A glutamate on an exposed helix marked the middle of this binding site, with hydrophobic residues and two glycines close by and a β-strand running alongside. The target was the IscR-regulated protein YhgI from Porphyromonadaceae, possibly a single domain of it, and the binder was a 121-residue nanobody. All structures and binding outcomes here came from computational prediction, and none was measured experimentally.

Target sequence: MTRKLPTESEIKEVLDRDVRPSLMNHSGDVQLKSIRPDGTVVVEFLGSCRFCPAALDTLESLIGGAFANSFPQSNLRVVLGGGVSDSLLSEAKRLMGKTH

Starting nanobody: QVQLVESGGGLVQPGGSLRLSCAASGITLSTSAVGWYRQAPGKQRELVARSNSYGRLTYADSVKGRFTISRDNDKSTVYLQMNSLKPEDTAVYYCNIIVANYVRLEFHLSWGQGTQVTVSS

Residues are numbered sequentially along each chain, not by an antibody scheme. In the starting model, the nanobody's CDR3 lay along the target strand, where binder residues L105, F107 and L109 made backbone hydrogen bonds with target L80, V78 and L76. Binder A33, S53 and Y102 all hydrogen bonded to the central glutamate, target E60, while framework residues Y37, R45 and W111 covered the region around target A68 and P72. Each variant was made from the baseline, meaning the best design up to that point, and compared with it.

## Variant 1: S30H + H108Q

With S30H + H108Q, predicted binding was unchanged. In CDR1, S30 had only grazed target T99, and histidine found no lasting partner. In CDR3, glutamine still lay against target R77 but lacked the hydrogen bond H108 had made to it, which suggests that this bond contributed little. Neither edit was kept.

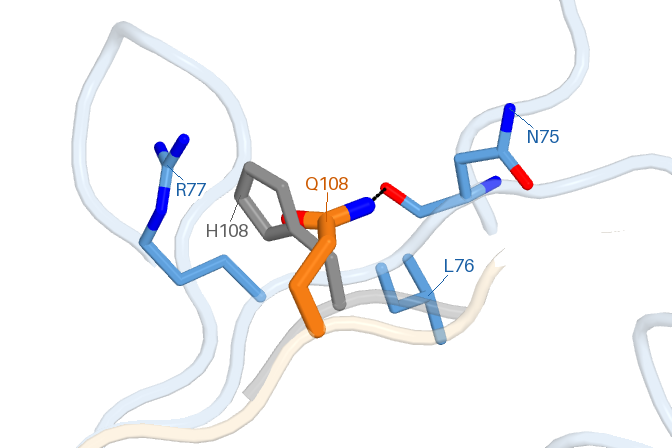
H108Q beside target N75, L76 and R77, with the old side chain in gray, the new one in orange and target residues in blue. Dashes in these pictures mark polar contacts in a single prediction; the discussion ignores those that don't recur across predictions.

## Variant 2: E106G

E106G left predicted affinity about where it was. In CDR3, E106 had formed a salt bridge with target R77 and rested against target V79. Glycine can supply neither side-chain contact, but its placement in the model was uncertain, so this was weak evidence that the glutamate was dispensable. The baseline kept E106.

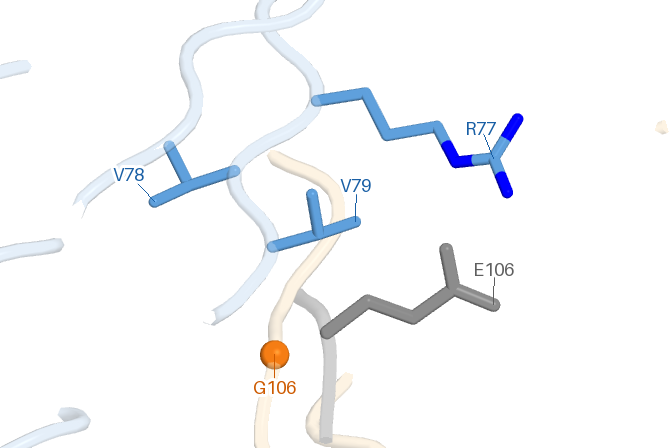
E106G with target R77, V78 and V79.

## Variant 3: S53R

S53R made the modelled interaction stronger. The CDR2 serine had hydrogen bonded to target E60, whereas the longer arginine formed a salt bridge with target D57. These two acids lie about one turn apart on the helix, and a positive side chain probably suited the negative patch they create. R53 entered the baseline.

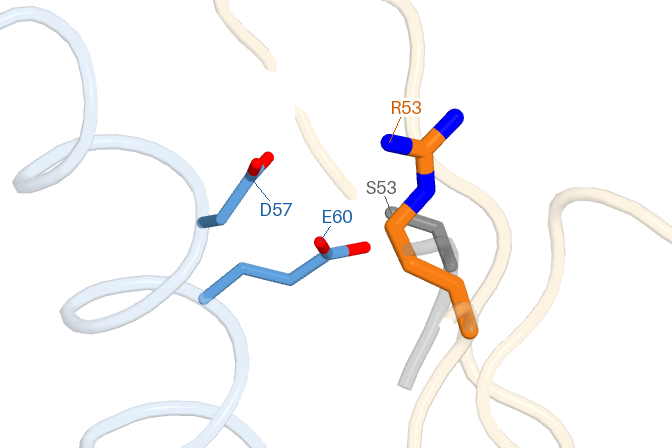
S53R with target D57 and E60.

## Variant 4: F107R

F107R produced a large predicted loss. The phenylalanine had sat between the target's helix and strand, touching E60, I63, G64 and V78, while its backbone paired with V78. The model could not place the arginine variant reliably, so its contacts are unknown. A likely cause was the cost of putting a charge into a mostly hydrophobic groove, even with an acid nearby. The edit was discarded.

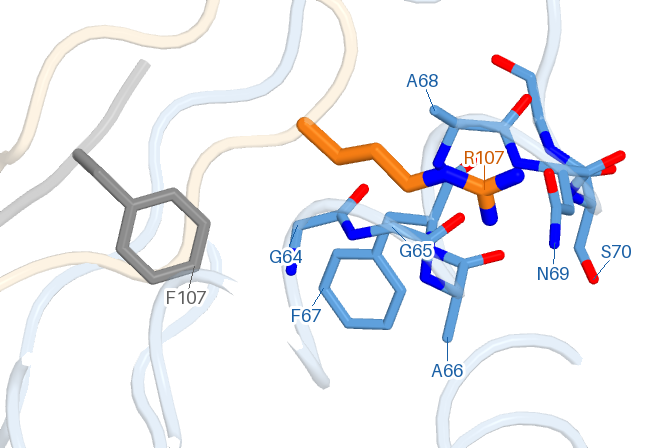
F107R, with the variant laid onto the earlier design's pose and target residues G64 through F71 drawn.

## Variant 5: R53N + N101G

Predicted binding was much weaker with R53N + N101G, and neither new residue had a dependable position in the model. Neutral asparagine could not reproduce the salt bridge from binder R53 to target D57. N101 had made no consistent target contact, but glycine there may have loosened CDR3. The effects could not be separated, and both edits were dropped.

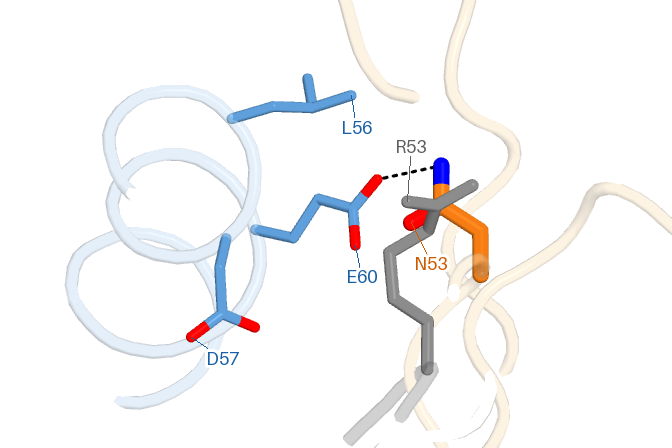
R53N with target L56, D57 and E60.

## Variant 6: F107I

F107I brought a large predicted gain. Isoleucine preserved the backbone pairing with target V78 and the contacts with V78 and E60, while exchanging target I63 and G64 for L59. Elsewhere, binder A100 reached target L56, E106 settled against target R77, and W111 hydrogen bonded to the backbone of target S74. Binder Y102 lost its hydrogen bond to E60.

Isoleucine is hydrophobic, smaller than phenylalanine and, being β-branched, well suited to a strand. It may have let the whole loop sit more snugly along the groove. This variant became the baseline.

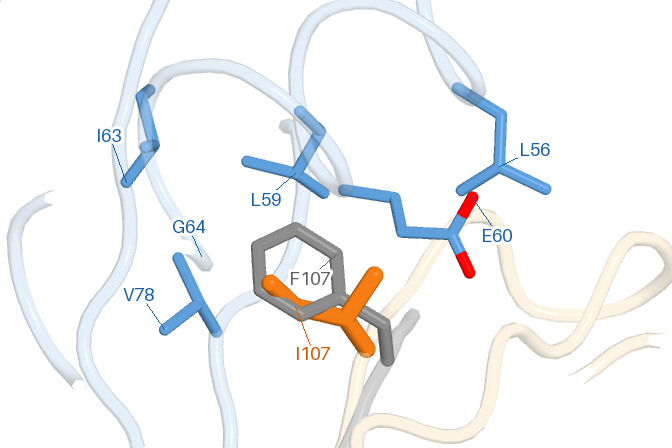
F107I among target L56, L59, E60, I63, G64 and V78.

## Variant 7: L109T + S110H

Predicted affinity decreased with L109T + S110H. The CDR3 leucine had covered target G64, F67 and A68. Threonine kept the backbone pairing with target L76 and added hydrogen bonds to the backbones of S74 and L76, but gave up that nonpolar contact. Histidine at 110, like serine, only brushed target N75. Binder Y102 also lost a hydrogen bond to target D57, and W111 lost contact with target S74. The new polar bonds apparently did not make up for the lost packing, though neither edit was tested alone. The pair was not retained.

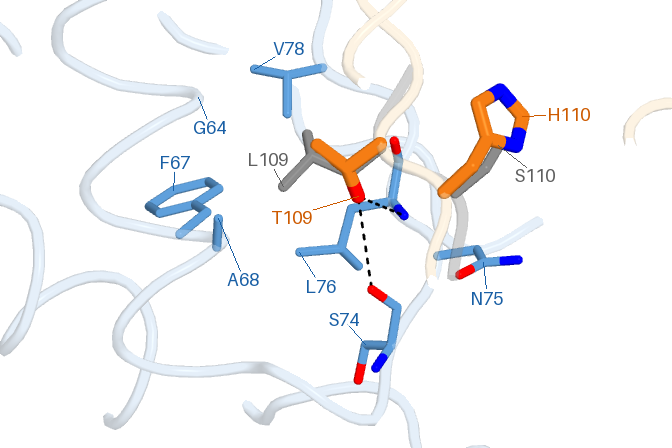
L109T and S110H with target G64, F67, A68, S74, N75, L76 and V78.

## Variant 8: L105G

L105G weakened the modelled interaction. Glycine still paired with the backbone of target L80, but the leucine's contacts with target L80, V84 and L89 disappeared, and binder E106 no longer lay against target R77. Backbone pairing alone seemed insufficient at this end of the strand, where a side chain could also bury hydrophobic surface. L105 stayed in the baseline.

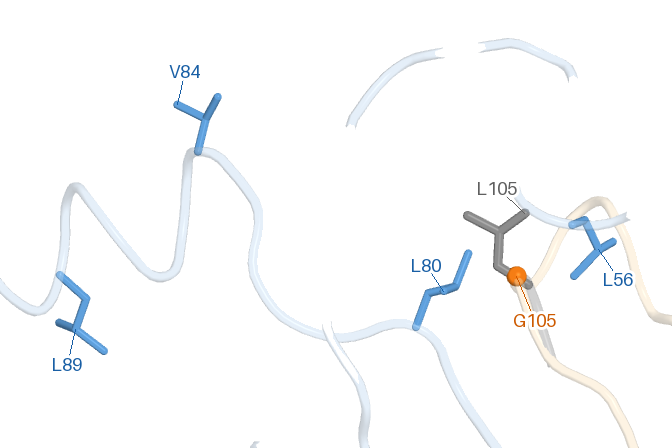
L105G with target L56, L80, V84 and L89.

## Variant 9: R53S + H108W

R53S + H108W reduced predicted binding. Binder R53 had by now been bridging both target D57 and E60, and serine replaced those salt bridges with hydrogen bonds to E60 alone. Tryptophan at 108 leaned on target R77 as histidine had. Binder A33 gained a backbone hydrogen bond to E60, but Y37, Y54 and A100 lost their respective contacts with target A68, D57 and L56. The result agreed with the earlier preference for arginine at 53, although the tryptophan may have contributed. The baseline was left as it was.

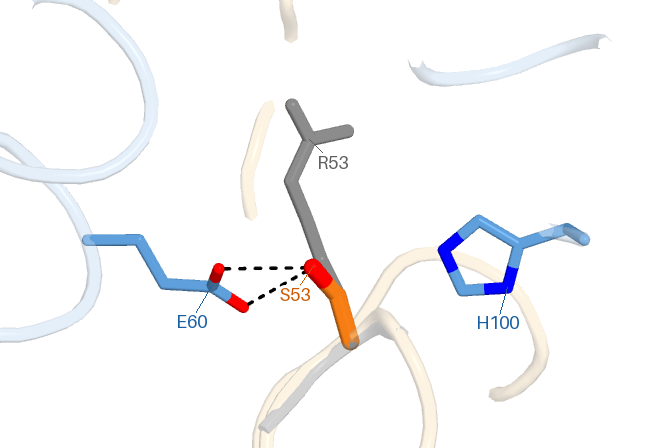
R53S with target E60 and H100, the old binder laid onto the new pose.

## Variant 10: L105W + L109I

For L105W + L109I, predicted affinity increased. Tryptophan held on to target L80 and, in place of V84 and L89, reached target F51, C52 and L56, a nonpolar cluster suited to a broad aromatic ring. Isoleucine at 109 stayed on target G64 and F67 and traded A68 for L76. Both positions kept their backbone pairing.

In the framework, R45 gained a hydrogen bond to the backbone of target P72, while Y37 lost target A68 and W111 lost target Q73 and S74. The tryptophan's new contacts offered a plausible explanation, but its share was not isolated. Both edits were carried forward.

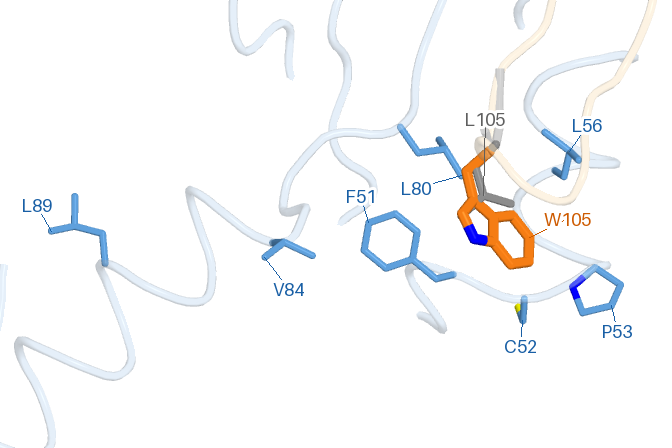
L105W with target F51, C52, P53, L56, L80, V84 and L89.

## Variant 11: T31R + A100W + E106D

The modelled interaction became much weaker with T31R + A100W + E106D. In CDR1, arginine replaced a faint contact with target E60 by touching target M96 and hydrogen bonding to its backbone. Tryptophan at 100 added target A92 to the existing L56 contact, and aspartate at 106 kept both the R77 salt bridge and the V79 contact.

The neighbors shifted, however. Binder W105 left target F51 and C52 for L89, Y102 moved from target L56 to M96, and R104 came close to the similarly charged target R77. Extra bulk may have displaced CDR3, but no single edit could be blamed, and all three were discarded.

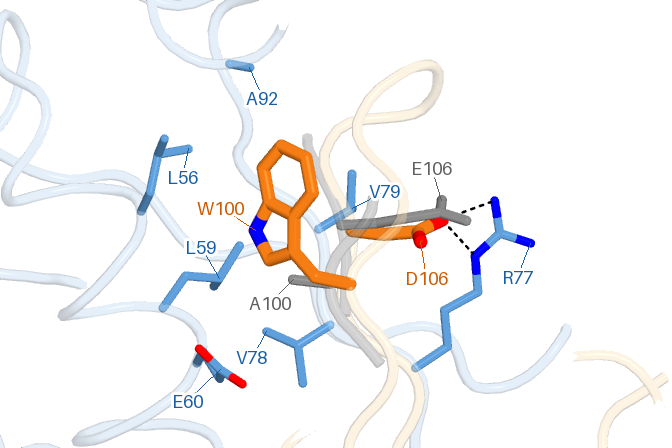
E106D and A100W with target L56, L59, E60, R77, V78, V79 and A92, the old binder laid onto the new pose.

## Variant 12: A33D + W105V

A33D + W105V gave a predicted loss. In CDR1, alanine had been in slight contact with target E60, and aspartate put a negative charge right against it. Valine at 105 kept its backbone pairing and contact with target L80 but no longer reached F51, C52 or L56. Charge repulsion and reduced burial were both plausible causes. Neither edit went forward.

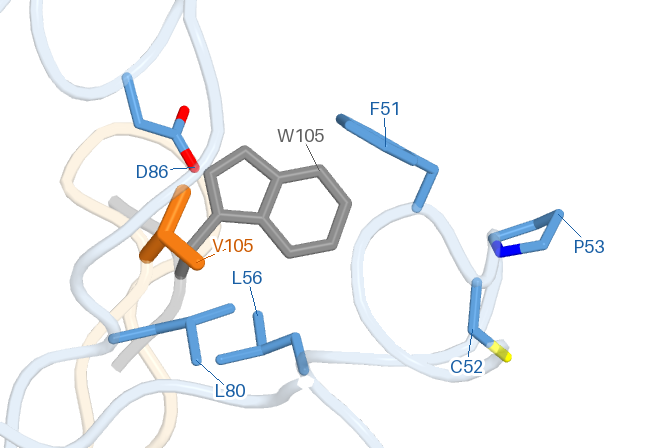
W105V with target F51, C52, P53, L56, L80 and D86.

## Variant 13: H108L

H108L made no clear difference to predicted binding. Leucine rested on target R77 just as histidine had. Binder Y37 picked up a contact with target N69, and R53 one with target E60, without evident benefit. Position 108 appeared tolerant, and the baseline kept histidine at this step.

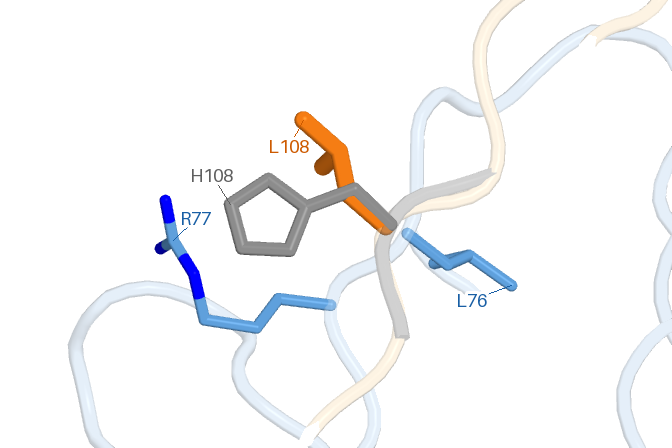
H108L beside target L76 and R77.

## Variant 14: Y54K + Y102E + H108L

Predicted binding improved with Y54K + Y102E + H108L. In CDR2, lysine turned a marginal contact with target D57 into a salt bridge. Glutamate at 102 still touched target L56 but lost the tyrosine's contact with P53 and hydrogen bond to D57. Leucine at 108 again lay on target R77. Binder R53 gained contact with target E60, and R104 drew near the positive R77.

Since H108L alone had been neutral, the gain probably came from the other edits, with the new salt bridge the most obvious candidate. All three joined the baseline.

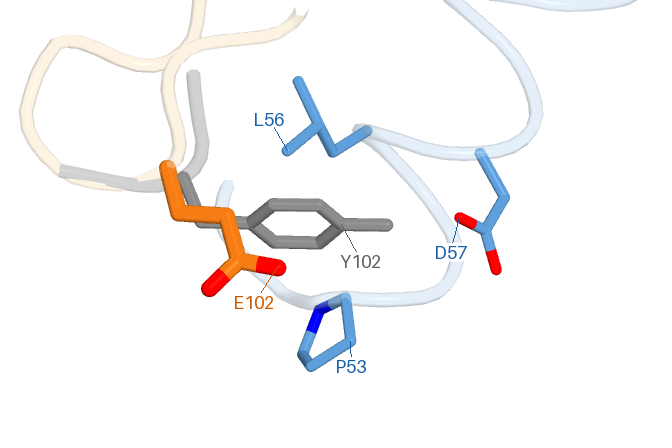
Y102E with target P53, L56 and D57.

## Variant 15: A33G + S110R

A33G + S110R yielded a predicted gain. Glycine reduced the contact between position 33 and target E60 to a light touch. Arginine at 110 lay along target N75, which serine had hardly reached, and hydrogen bonded to the backbone of target L76.

CDR2 also adjusted: N52 hydrogen bonded to target S61, K54 closed onto target D57, and R53 exchanged its salt bridge with E60 for a backbone hydrogen bond. Either the room freed near the helix or the added hold on the strand could have helped. Both edits were kept.

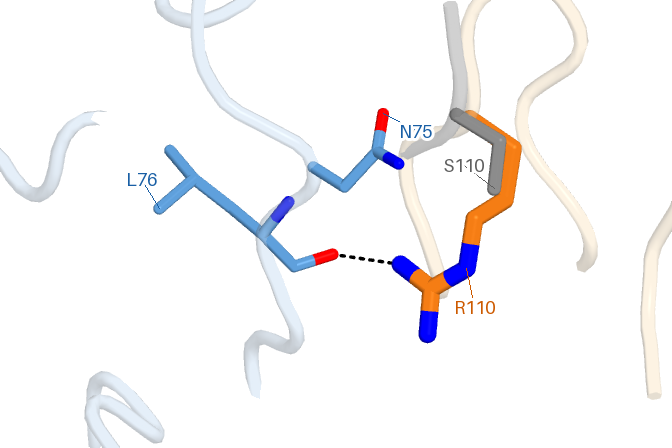
S110R with target N75 and L76.

## Variant 16: R50N + R56N + I98L

With R50N + R56N + I98L, predicted binding was weaker. In CDR2, R50 had only skimmed target A68, R56 had no regular partner, and neither asparagine engaged the target. Leucine at 98 touched target E60 and G64, as isoleucine had.

Binder R53 gained contact with target L56 and a salt bridge to E60, and Y94 reached target Q73. Against that, the R45 and N52 hydrogen bonds were lost, along with K54's close packing against target D57. Contacts at the edited positions did not explain the loss, though removing two positive charges may have lessened attraction to the acidic helix. The edits were set aside.

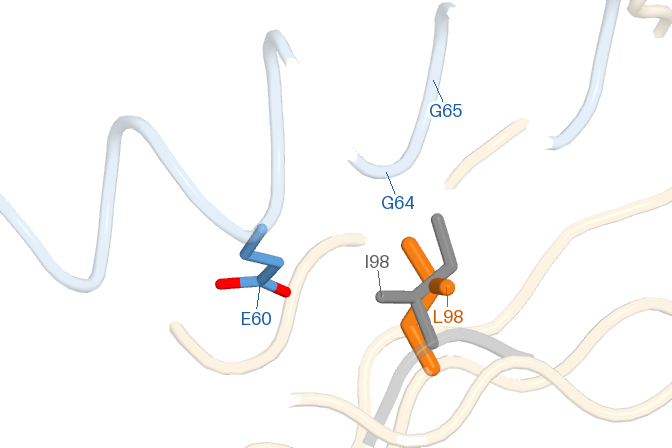
I98L with target E60, G64 and G65.

## Variant 17: I98D

I98D decreased predicted affinity. At the base of CDR3, aspartate occupied the same spot against target E60 and G64, but brought a carboxylate next to the glutamate. Binder R50 formed a salt bridge and a hydrogen bond with E60, and R53 touched target L56, while I109 lost target G64 and R45 lost its bond to the P72 backbone. Repulsion and the loss of a nonpolar side chain probably outweighed the new contacts. I98 was retained.

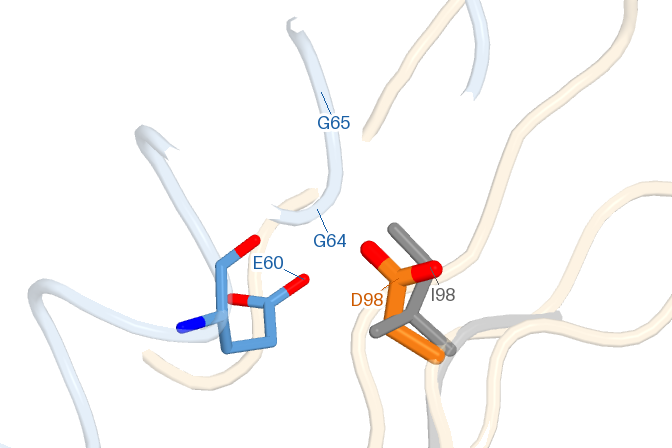
I98D with target E60, G64 and G65.

## Variant 18: K54R

After K54R, the modelled interaction was essentially as strong as before. Arginine reproduced both the lysine's packing and its salt bridge with target D57, suggesting that either long, positive side chain served here. The baseline kept lysine.

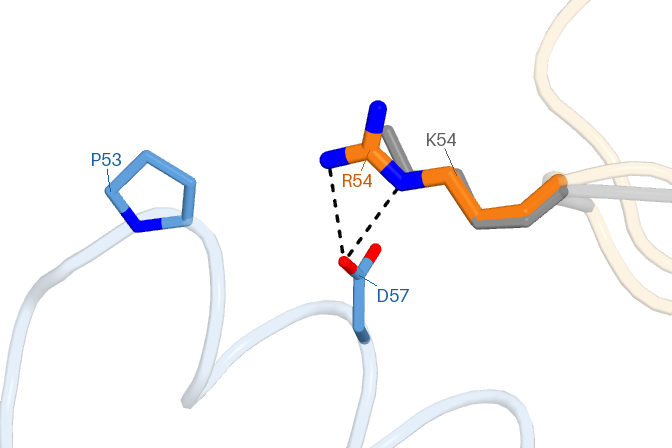
K54R with target P53 and D57.

## The final design and what the target favors

The best design overall was variant 15, which carried A33G + S53R + Y54K + Y102E + L105W + F107I + H108L + I109 in place of leucine (L109I) + S110R. Its predicted binding was much stronger than that of the starting nanobody, and its interface was modelled with confidence.

Final nanobody: QVQLVESGGGLVQPGGSLRLSCAASGITLSTSGVGWYRQAPGKQRELVARSNRKGRLTYADSVKGRFTISRDNDKSTVYLQMNSLKPEDTAVYYCNIIVANEVRWEILIRWGQGTQVTVSS

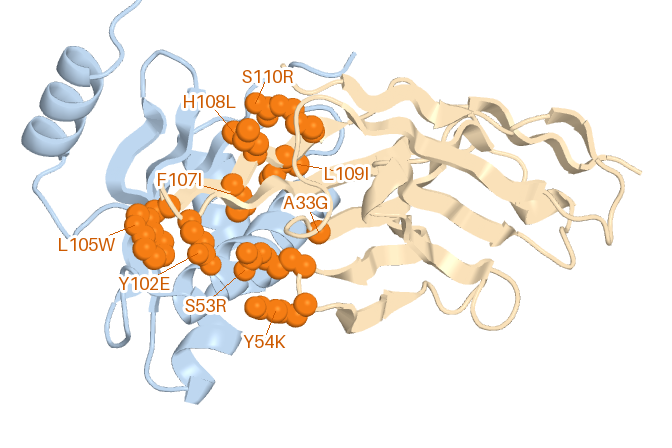
The whole final complex, with the target in pale blue, the binder in pale orange and side chains that differ from the start as orange spheres.

The predictions favored a CDR3 that paired with the target strand at L76, V78 and L80 and pointed hydrophobic side chains into the adjoining surface. Binder position 107 did best with isoleucine, which gave the one large predicted gain. The preferred designs had tryptophan at 105, reaching target F51, C52 and L56, and leucine or isoleucine at 109, over target G64 and F67. Framework Y37, R45 and W111 completed the interface around target A68 and P72.

At the acidic helix, the predictions favored positive charge facing target D57, with arginine at binder position 53 and lysine or arginine at 54. Isoleucine at 98 suited the surface by target E60 and G64. Glycine at 33 and arginine at 110 were favorable as a pair, while position 108 accepted histidine, glutamine or leucine.

The modelled results argued against a charge at 107, small side chains at 105 and an acid at 98 beside target E60. Aspartate at 33, threonine at 109 and added bulk at 31 and 100 also accompanied predicted losses, although each was tested only alongside other edits.